The target is an IS630 family transposase from Pseudomonas, possibly a single domain of it.

Target sequence: MSAQDIVLSPEESAELSRRTRSATISQRDGRRARVILLAAQGCSRVEIARLVGFSLRSVTLWCKRFQEQGLDGLIVSAPQTPPSKK

Starting nanobody (VHH), numbered sequentially: QVQLVESGGGLVQAGGSLRLSCAASGNIRTIISAGWYRQTPGSQRELVATILASSFGSAGNTNYVDSVKGRFTISGDNAKNTVYLQMSSLKPEDTAVYYCNLLQIDRSTMAMDLYWGQGTQVTVSS

Modelled complex:
């Protein structure tokens, strides 16, 4: 078993799917939804980062926020400081 | 627009075997992956096994929960749009409703949809 720990309910799956389709959702919000859908299906963080166009650190962040806060963790009220650069 | 139907569940004695099938129909686009999950009353749905579509005909990119490694095998058949879970050496703690899912992508829009089946009961008696 991988270290990832995301299992989606039918309701979460439908909402994340909707976010990837919506013309009114920002590209950033759609990419976060793609991260979670791929993570739930067992894709490695490295593969997700490449497929979605996020850094590995961003993928890890959004997965962690989803694990802690569910769908609400993906909303634009942003993580404090992206921890990428010094 | 995609329907998933699980079959193959039932009652079996400990040590026995079952093969679950998950048939997809409807407007199937590019399949990325599929998985089997299980749920007991009072618990969250648990990942059992996942497989990337590139490995439907091989054992490449599969993932299993530790408690089923060596006993369960996930596989897929692209020609039939069907995913399988071969379960062997079944234990009473494997008793659950088993659900399949399937993730697909529309390559023109990058939209992804994760579909779930309705579940099939597996009961393992001691």
């Amino acid at each position: 078993m991988s270290a990832q720990d995301i299992v989606l309910s039918p309701e979460e799956s439908a909402e994340l799917s909707r976010r990837t389709r919506s013309a009114t959702i920002s590209q950033r919000d759609g990419r976060r939804a793609r991260v979670i859908l791929l993570a739930a299906q067992g894709c490695s963080r490295v593969e997700i980062a490449r497929l979605v166009g996020f850094s590995l650190r961003s993928v890890t962040l959004w997965c962690k926020r989803f694990q802690e806060q569910g769908l609400d963790g993906l909303i634009v009220s942003a993580p404090q400081t992206p921890p990428s650069k010094k | 627009q995609v329907q998933l139907v699980e079959s193959g569940g039932g009652l079996v004695q400990a040590g026995g075997s079952l093969r679950l099938s998950c048939a997809a129909s409807g407007n199937i686009r590019t399949i990325i992956s599929a998985g089997w999950y299980r749920q007991t009353p009072g618990s969250q749905r648990e990942l059992v096994a996942t497989i990337l579509a590139s490995s439907f005909g091989s054992a490449g990119n599969t993932n299993y929960v530790d408690s089923v490694k060596g006993r369960f095998t996930i596989s897929g058949d692209n020609a039939k749009n069907t995913v399988y879970l071969q379960m062997s050496s079944l234990k009473p703690e494997d008793t659950a409703v088993y659900y399949c899912n399937l993730l697909q992508i529309d390559r023109s829009t990058m939209a992804m949809d994760l579909y779930w089946g309705q579940g099939t009961q597996v009961t393992v008696s001691s």

All structures and binding effects here are computational predictions, with no experimental measurements behind them.

## Variant 1

Q: If S33G/L103K/T109V/D113I were the only difference from the starting design, our template, would predicted binding stay the same?

A: No, it would fall sharply. No reliable pose emerges. In the template, binder Ser33 hydrogen-bonds to target Gln41, binder Leu103 rests against target Leu37, Leu38 and Gln41, and binder Asp113 forms a salt bridge with target Arg21. A charge beside those leucines may be costly, but no mutation is isolated.

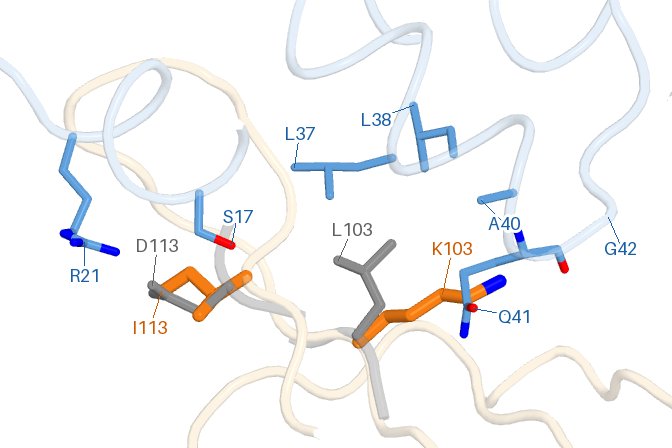
L103K and D113I overlaid on the earlier pose, with old side chains gray, new ones orange and target residues, including Arg21, Leu37 and Leu38, blue. Here and below, any dashes link polar atoms that lie close in one sampled model; the description keeps to bonds found in a majority of the models.

## Variant 2

Q: What does S33A do to target engagement?

A: It probably strengthens it. This CDR1 position gives up its hydrogen bond to target Gln41 but still packs there, suggesting that a methyl group suffices. This becomes the template.

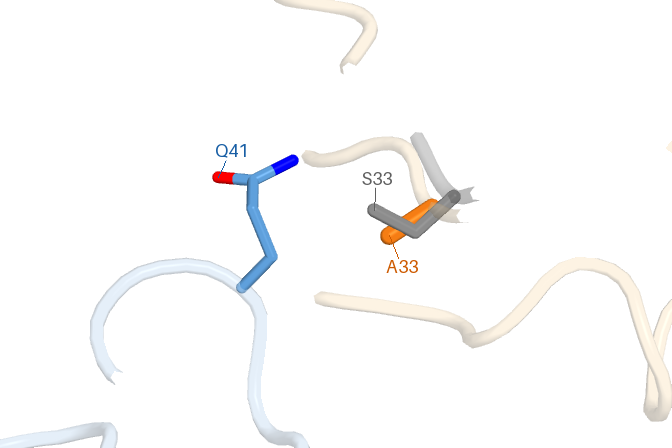
S33A beside target Gln41.

## Variant 3

Q: Does L52K/A53S/F56L/D113G enhance binding?

A: Yes, predicted binding improves. In CDR2, Leu52 only packed against target Cys43, whereas Lys52 also hydrogen-bonds to the target's Gly42 backbone and pairs with its Glu47. The binder's Leu56 backbone bonds to target Arg50, and its Ser58 to target Glu47. These gains may outweigh the salt bridge lost at binder position 113, though credit cannot be divided. All four mutations join the template.

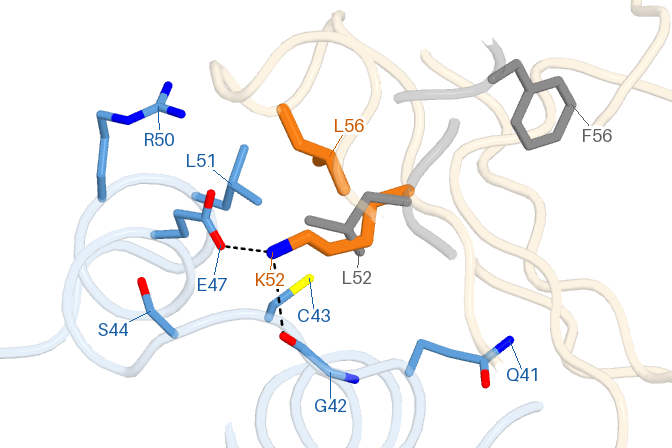
L52K and F56L near target Gly42, Cys43, Glu47 and Arg50.

## Variant 4

Q: With I32N/T50N alone, would predicted binding stay the same?

A: No, it would increase. In CDR1, position 32 loses a faint contact with target Leu38, while in CDR2, Asn50 only grazes target Gln41 and Gly42. Binder Leu103 also leaves target Leu37 and Leu38, so the contacts do not explain the gain. This is the new template.

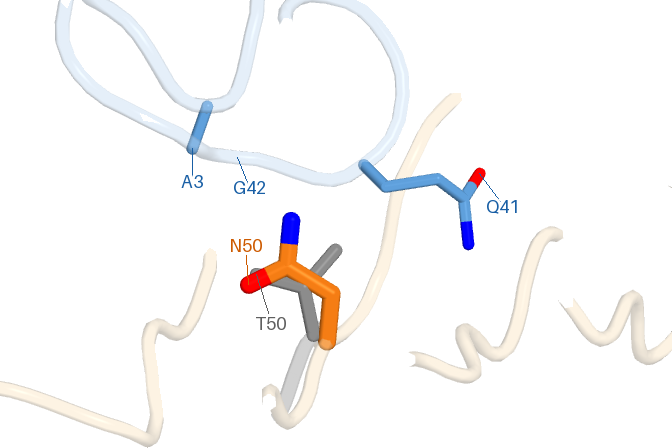
T50N near target Gln41 and Gly42.

## Variant 5

Q: How does N101Y affect engagement?

A: It probably weakens it greatly. In CDR3, Tyr101 hydrogen-bonds to target Gln41 as asparagine did, and adds packing. However, binder Leu114 loses that glutamine and binder Ser58 loses target Glu47. The ring may crowd the site.

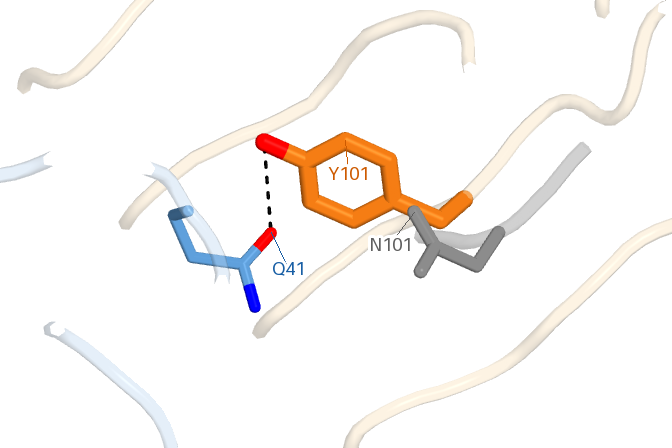
N101Y beside target Gln41.

## Variant 6

Q: Does N50K/M112L improve binding?

A: No, predicted binding drops steeply. In CDR3, Leu112 keeps methionine's packing against target Thr20, Arg34, Leu37 and Leu38, but loses a backbone hydrogen bond to target Arg21. Binder Lys50 settles against target Gly42, while binder Lys52 trades its bond there for a salt bridge with target Glu47. Either mutation could be responsible.

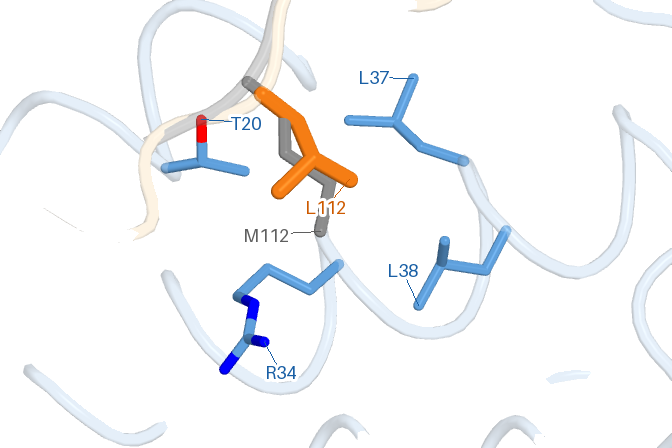
M112L among target Thr20, Arg34, Leu37 and Leu38.

## Variant 7

Q: Would G113I/L114Q leave predicted binding unchanged?

A: No, it would decrease greatly. The model cannot place this variant reliably. The template's Gly113 skims target Ser17 and Arg21, and its Leu114 packs against target Ser13, Leu37 and Gln41. Added bulk at the first position or polarity at the second may disturb CDR3.

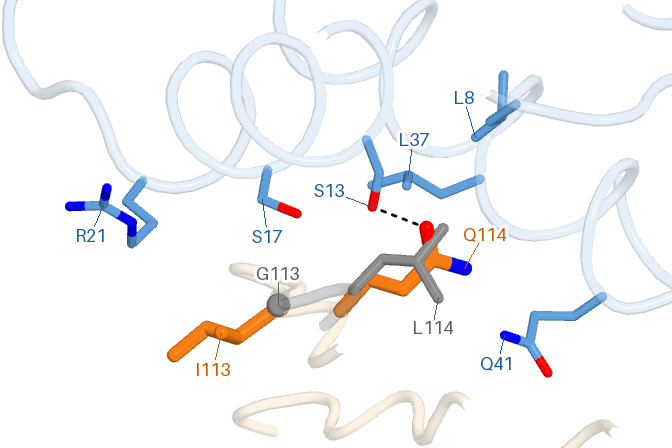
G113I and L114Q near target Ser13, Ser17, Arg21 and Leu37.

## Variant 8

Q: What follows from A33E/S58G?

A: Engagement is probably much weaker. Binder Glu33 still packs against target Gln41, but brings a charge with no partner. Binder Gly58 lacks the hydroxyl that bonded to target Glu47, and binder Lys52 stops packing against target Gly42. The two mutations' effects cannot be separated.

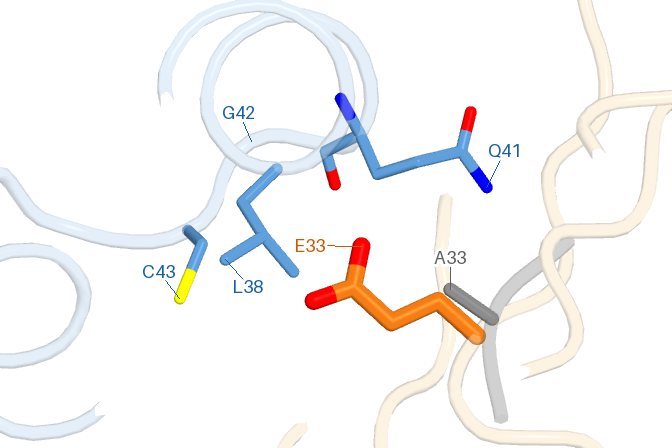
A33E near target Leu38, Gln41 and Cys43.

## Variant 9

Q: Does A34Q/M110K enhance binding?

A: No, predicted binding is essentially unaltered. CDR1 position 34 still only brushes target Gln41. In CDR3, Lys110 packs against target Arg34 as methionine did, perhaps through its hydrocarbon stem. New hydrogen bonds from binder Tyr37 and Asn50 to target Gln4 bring no evident gain. The template stays.

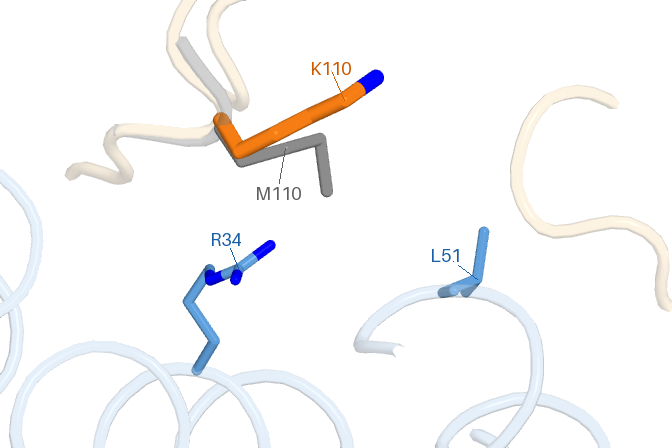
M110K near target Arg34 and Leu51.

## Variant 10

Q: If L114Q were the only change, would predicted binding hold?

A: No, it would fall sharply. Binder Gln114 gains a hydrogen bond to target Ser13 but stops packing against target Gln41. Binder Lys52 and Ser58 also lose their hydrogen bonds. A polar amide seems a poor substitute for leucine beside target Leu37.

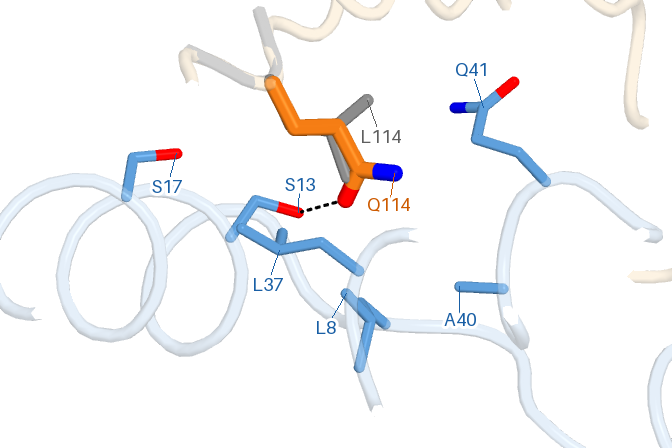
L114Q among target Ser13, Ser17, Leu37 and Gln41.

## Variant 11

Q: What does L103Q do to engagement?

A: It probably weakens it considerably. In CDR3, Gln103 keeps leucine's packing against target Gln41 and adds a hydrogen bond to the target's Leu37 backbone. Yet binder Asn101 loses its bond to that glutamine, and binder Lys52 its packing against target Gly42 and Cys43. The new amide may unsettle its surroundings.

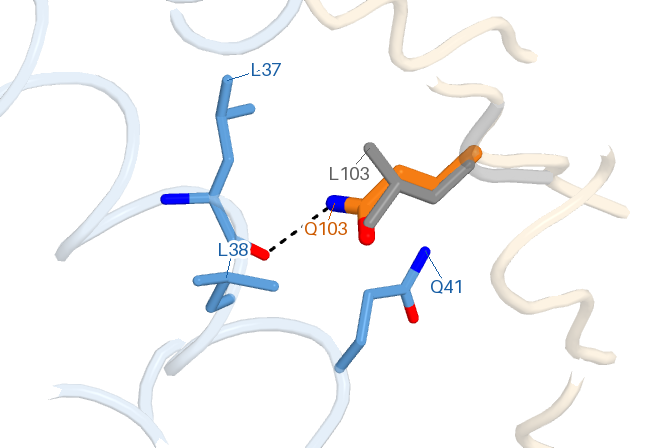
L103Q beside target Leu37, Leu38 and Gln41.

## Variant 12

Q: Does G35A/K52R/A59G/G113L strengthen binding?

A: No, predicted binding is much reduced. The pose shifts, with binder Ala35 now against target Gln41. Binder Arg52 keeps target Cys43 but loses lysine's contacts with target Gly42, and binder Arg45 moves from target Pro10 to Val7. Larger side chains may displace the nanobody, though none is singled out.

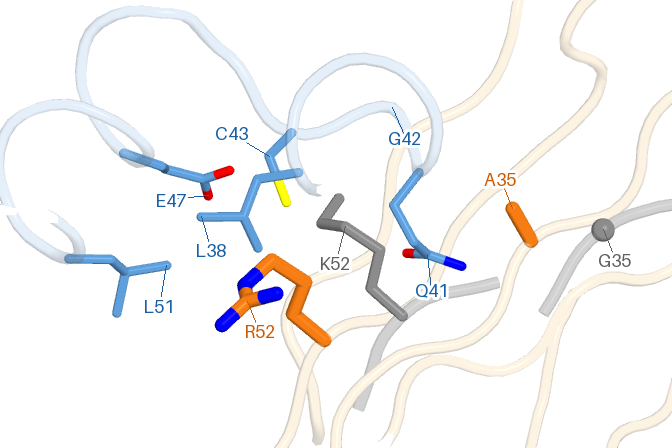
K52R and G35A near target Gln41, Gly42 and Cys43.

## Variant 13

Q: With A33L/L56I/S58Y/L114F, would predicted binding stay the same?

A: No, it would decrease greatly. Binder Leu33 newly reaches target Cys43, and binder Phe114 adds target Leu8 to leucine's contacts. Binder Tyr58 packs against target Cys43 and Glu47 in place of serine's hydrogen bond. The extra bulk may fit poorly despite touching more of the target.

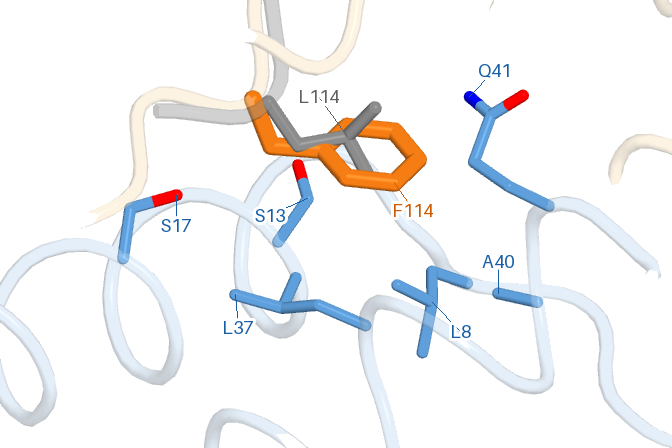
L114F among target Leu8, Ser13, Leu37 and Gln41.

## Variant 14

Q: How does L56Y/S58Q/I105K/L114Q affect engagement?

A: It probably weakens it severely. No dependable pose is found. The template's Leu56 only grazes target Cys43 and Leu51, and its Ile105 target Leu38. L114Q, damaging by itself, could account for the loss, so we learn little about the other mutations.

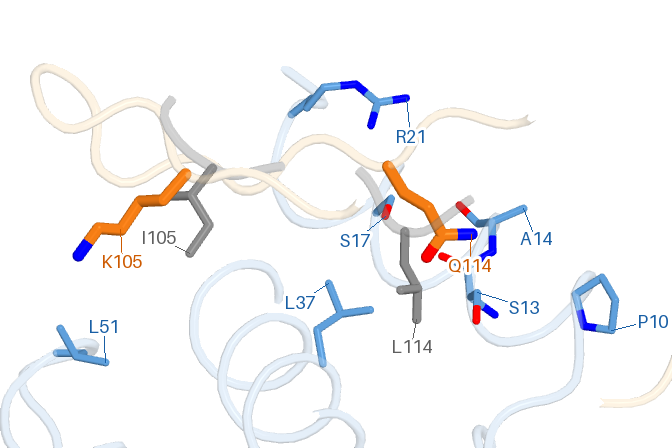
L114Q and I105K near target Ser13, Ser17 and Leu37.

## Variant 15

Q: Does L56E/L114T enhance binding?

A: No, predicted binding falls steeply. Binder Thr114 adds hydrogen bonds to target Ser17 and the Ser13 backbone, but no longer packs against target Ser13 or Gln41. Binder Glu56 has no lasting contact, and binder Lys52 and Ser58 lose their hydrogen bonds. Polar contacts may again compensate poorly for leucine's packing, though L56E could contribute.

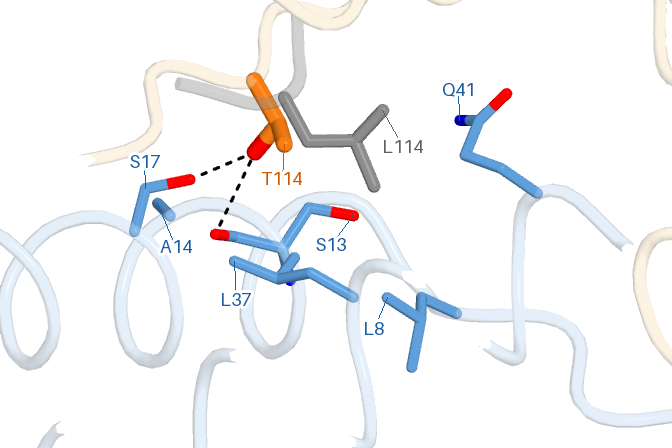
L114T near target Ser13, Ser17 and Leu37.

## Variant 16

Q: Would A34Q/S58H/A111D/L114H leave predicted binding unchanged?

A: No, it would drop greatly. Binder His114 hydrogen-bonds to target Ser13 and Gln41 but gives up packing against the latter. Binder His58 loses target Glu47, while binder Asp111 packs against target Arg21 as alanine did, without a salt bridge. Replacing the binder's Leu114 is a plausible cause, but is not isolated.

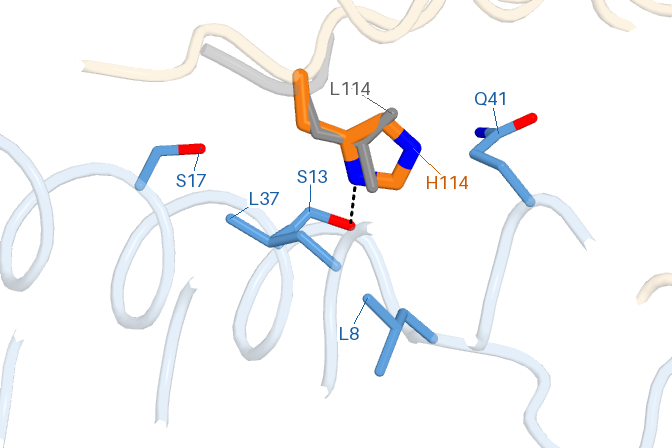
L114H among target Leu8, Ser13, Leu37 and Gln41.

## Variant 17

Q: What follows from A33T/N101L/L103W/M112S?

A: Engagement is probably far weaker. The complex cannot be modelled reliably. Three mutations alter binder residues touching target Gln41, and N101L removes a side chain that hydrogen-bonds to it. M112S shortens the side chain covering target Leu37 and Leu38. Any of these could contribute.

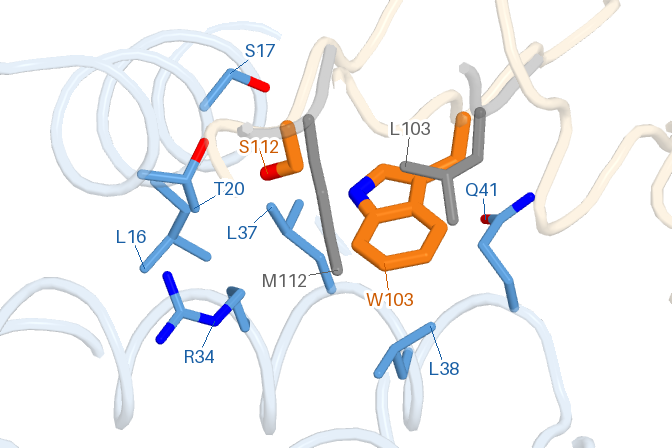
M112S and L103W overlaid on the earlier pose, near target Thr20, Leu37, Leu38 and Gln41.

## Variant 18

Q: Does A33S improve binding?

A: No, predicted binding is about the same. Binder Ser33 replaces packing against target Gln41 with a hydrogen bond. Alanine's earlier advantage therefore seems to depend on the surrounding sequence. The template keeps alanine.

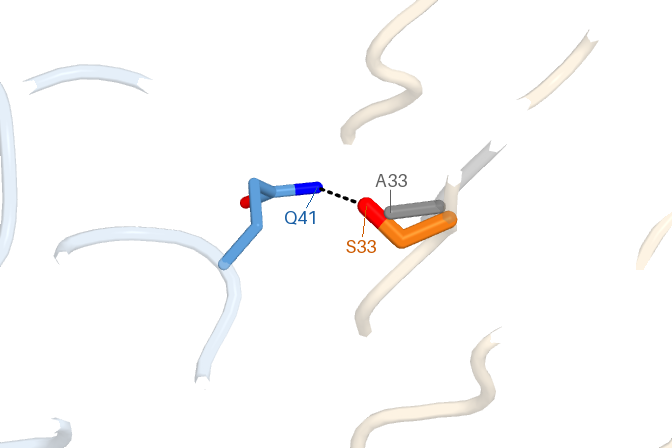
A33S beside target Gln41.

## Variant 19

Q: If K52N/S58L were the only difference, would predicted binding stay the same?

A: Yes, roughly. Binder Asn52 hydrogen-bonds to the target's Gln41 backbone, where lysine used Gly42. Binder Leu58 loses serine's bond to target Glu47, which suggests that bond is dispensable, at least alongside the asparagine. The template stays.

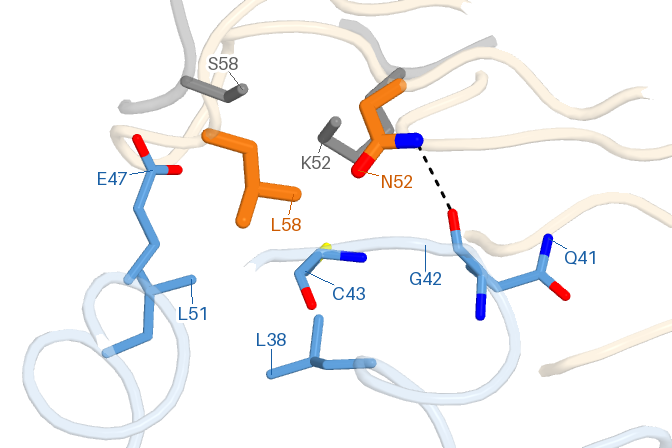
K52N and S58L near target Gln41, Gly42 and Glu47.

## What the target wants

The best design is variant 4, which carries I32N/S33A/T50N/L52K/A53S/F56L/D113G and is predicted to bind far better than the start.

Final sequence: QVQLVESGGGLVQAGGSLRLSCAASGNIRTINAAGWYRQTPGSQRELVANIKSSSLGSAGNTNYVDSVKGRFTISGDNAKNTVYLQMSSLKPEDTAVYYCNLLQIDRSTMAMGLYWGQGTQVTVSS

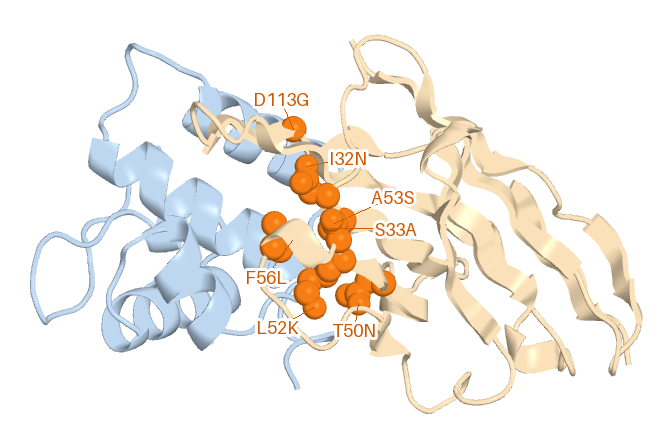
The final complex, with the target pale blue, the binder pale orange and side chains that differ from the start as orange spheres.

The predictions favor hydrophobic CDR3 side chains against the target's helices. Binder Met112 covers target Thr20, Arg34, Leu37 and Leu38, binder Leu114 covers target Ser13, Leu37 and Gln41, and both add backbone hydrogen bonds. Every variant replacing either fares much worse, although only L114Q is tested alone. The unmutated framework residues Tyr37, Arg45 and Trp116 extend the interface to target Val7, Pro10 and Ser13.

Around target Gln41, the predictions favor a binder with small alanine or serine at 33, a compact hydrogen-bonding asparagine at 101 and nonpolar leucine at 103. At 52, the best-scoring designs have lysine or asparagine bonding to the target backbone. The binder's bond from Ser58 to target Glu47 and its original salt bridge from Asp113 both appear dispensable.

The predictions argue against a bulky ring at binder position 101 and against glutamine at 103 or 114, even when it adds a hydrogen bond.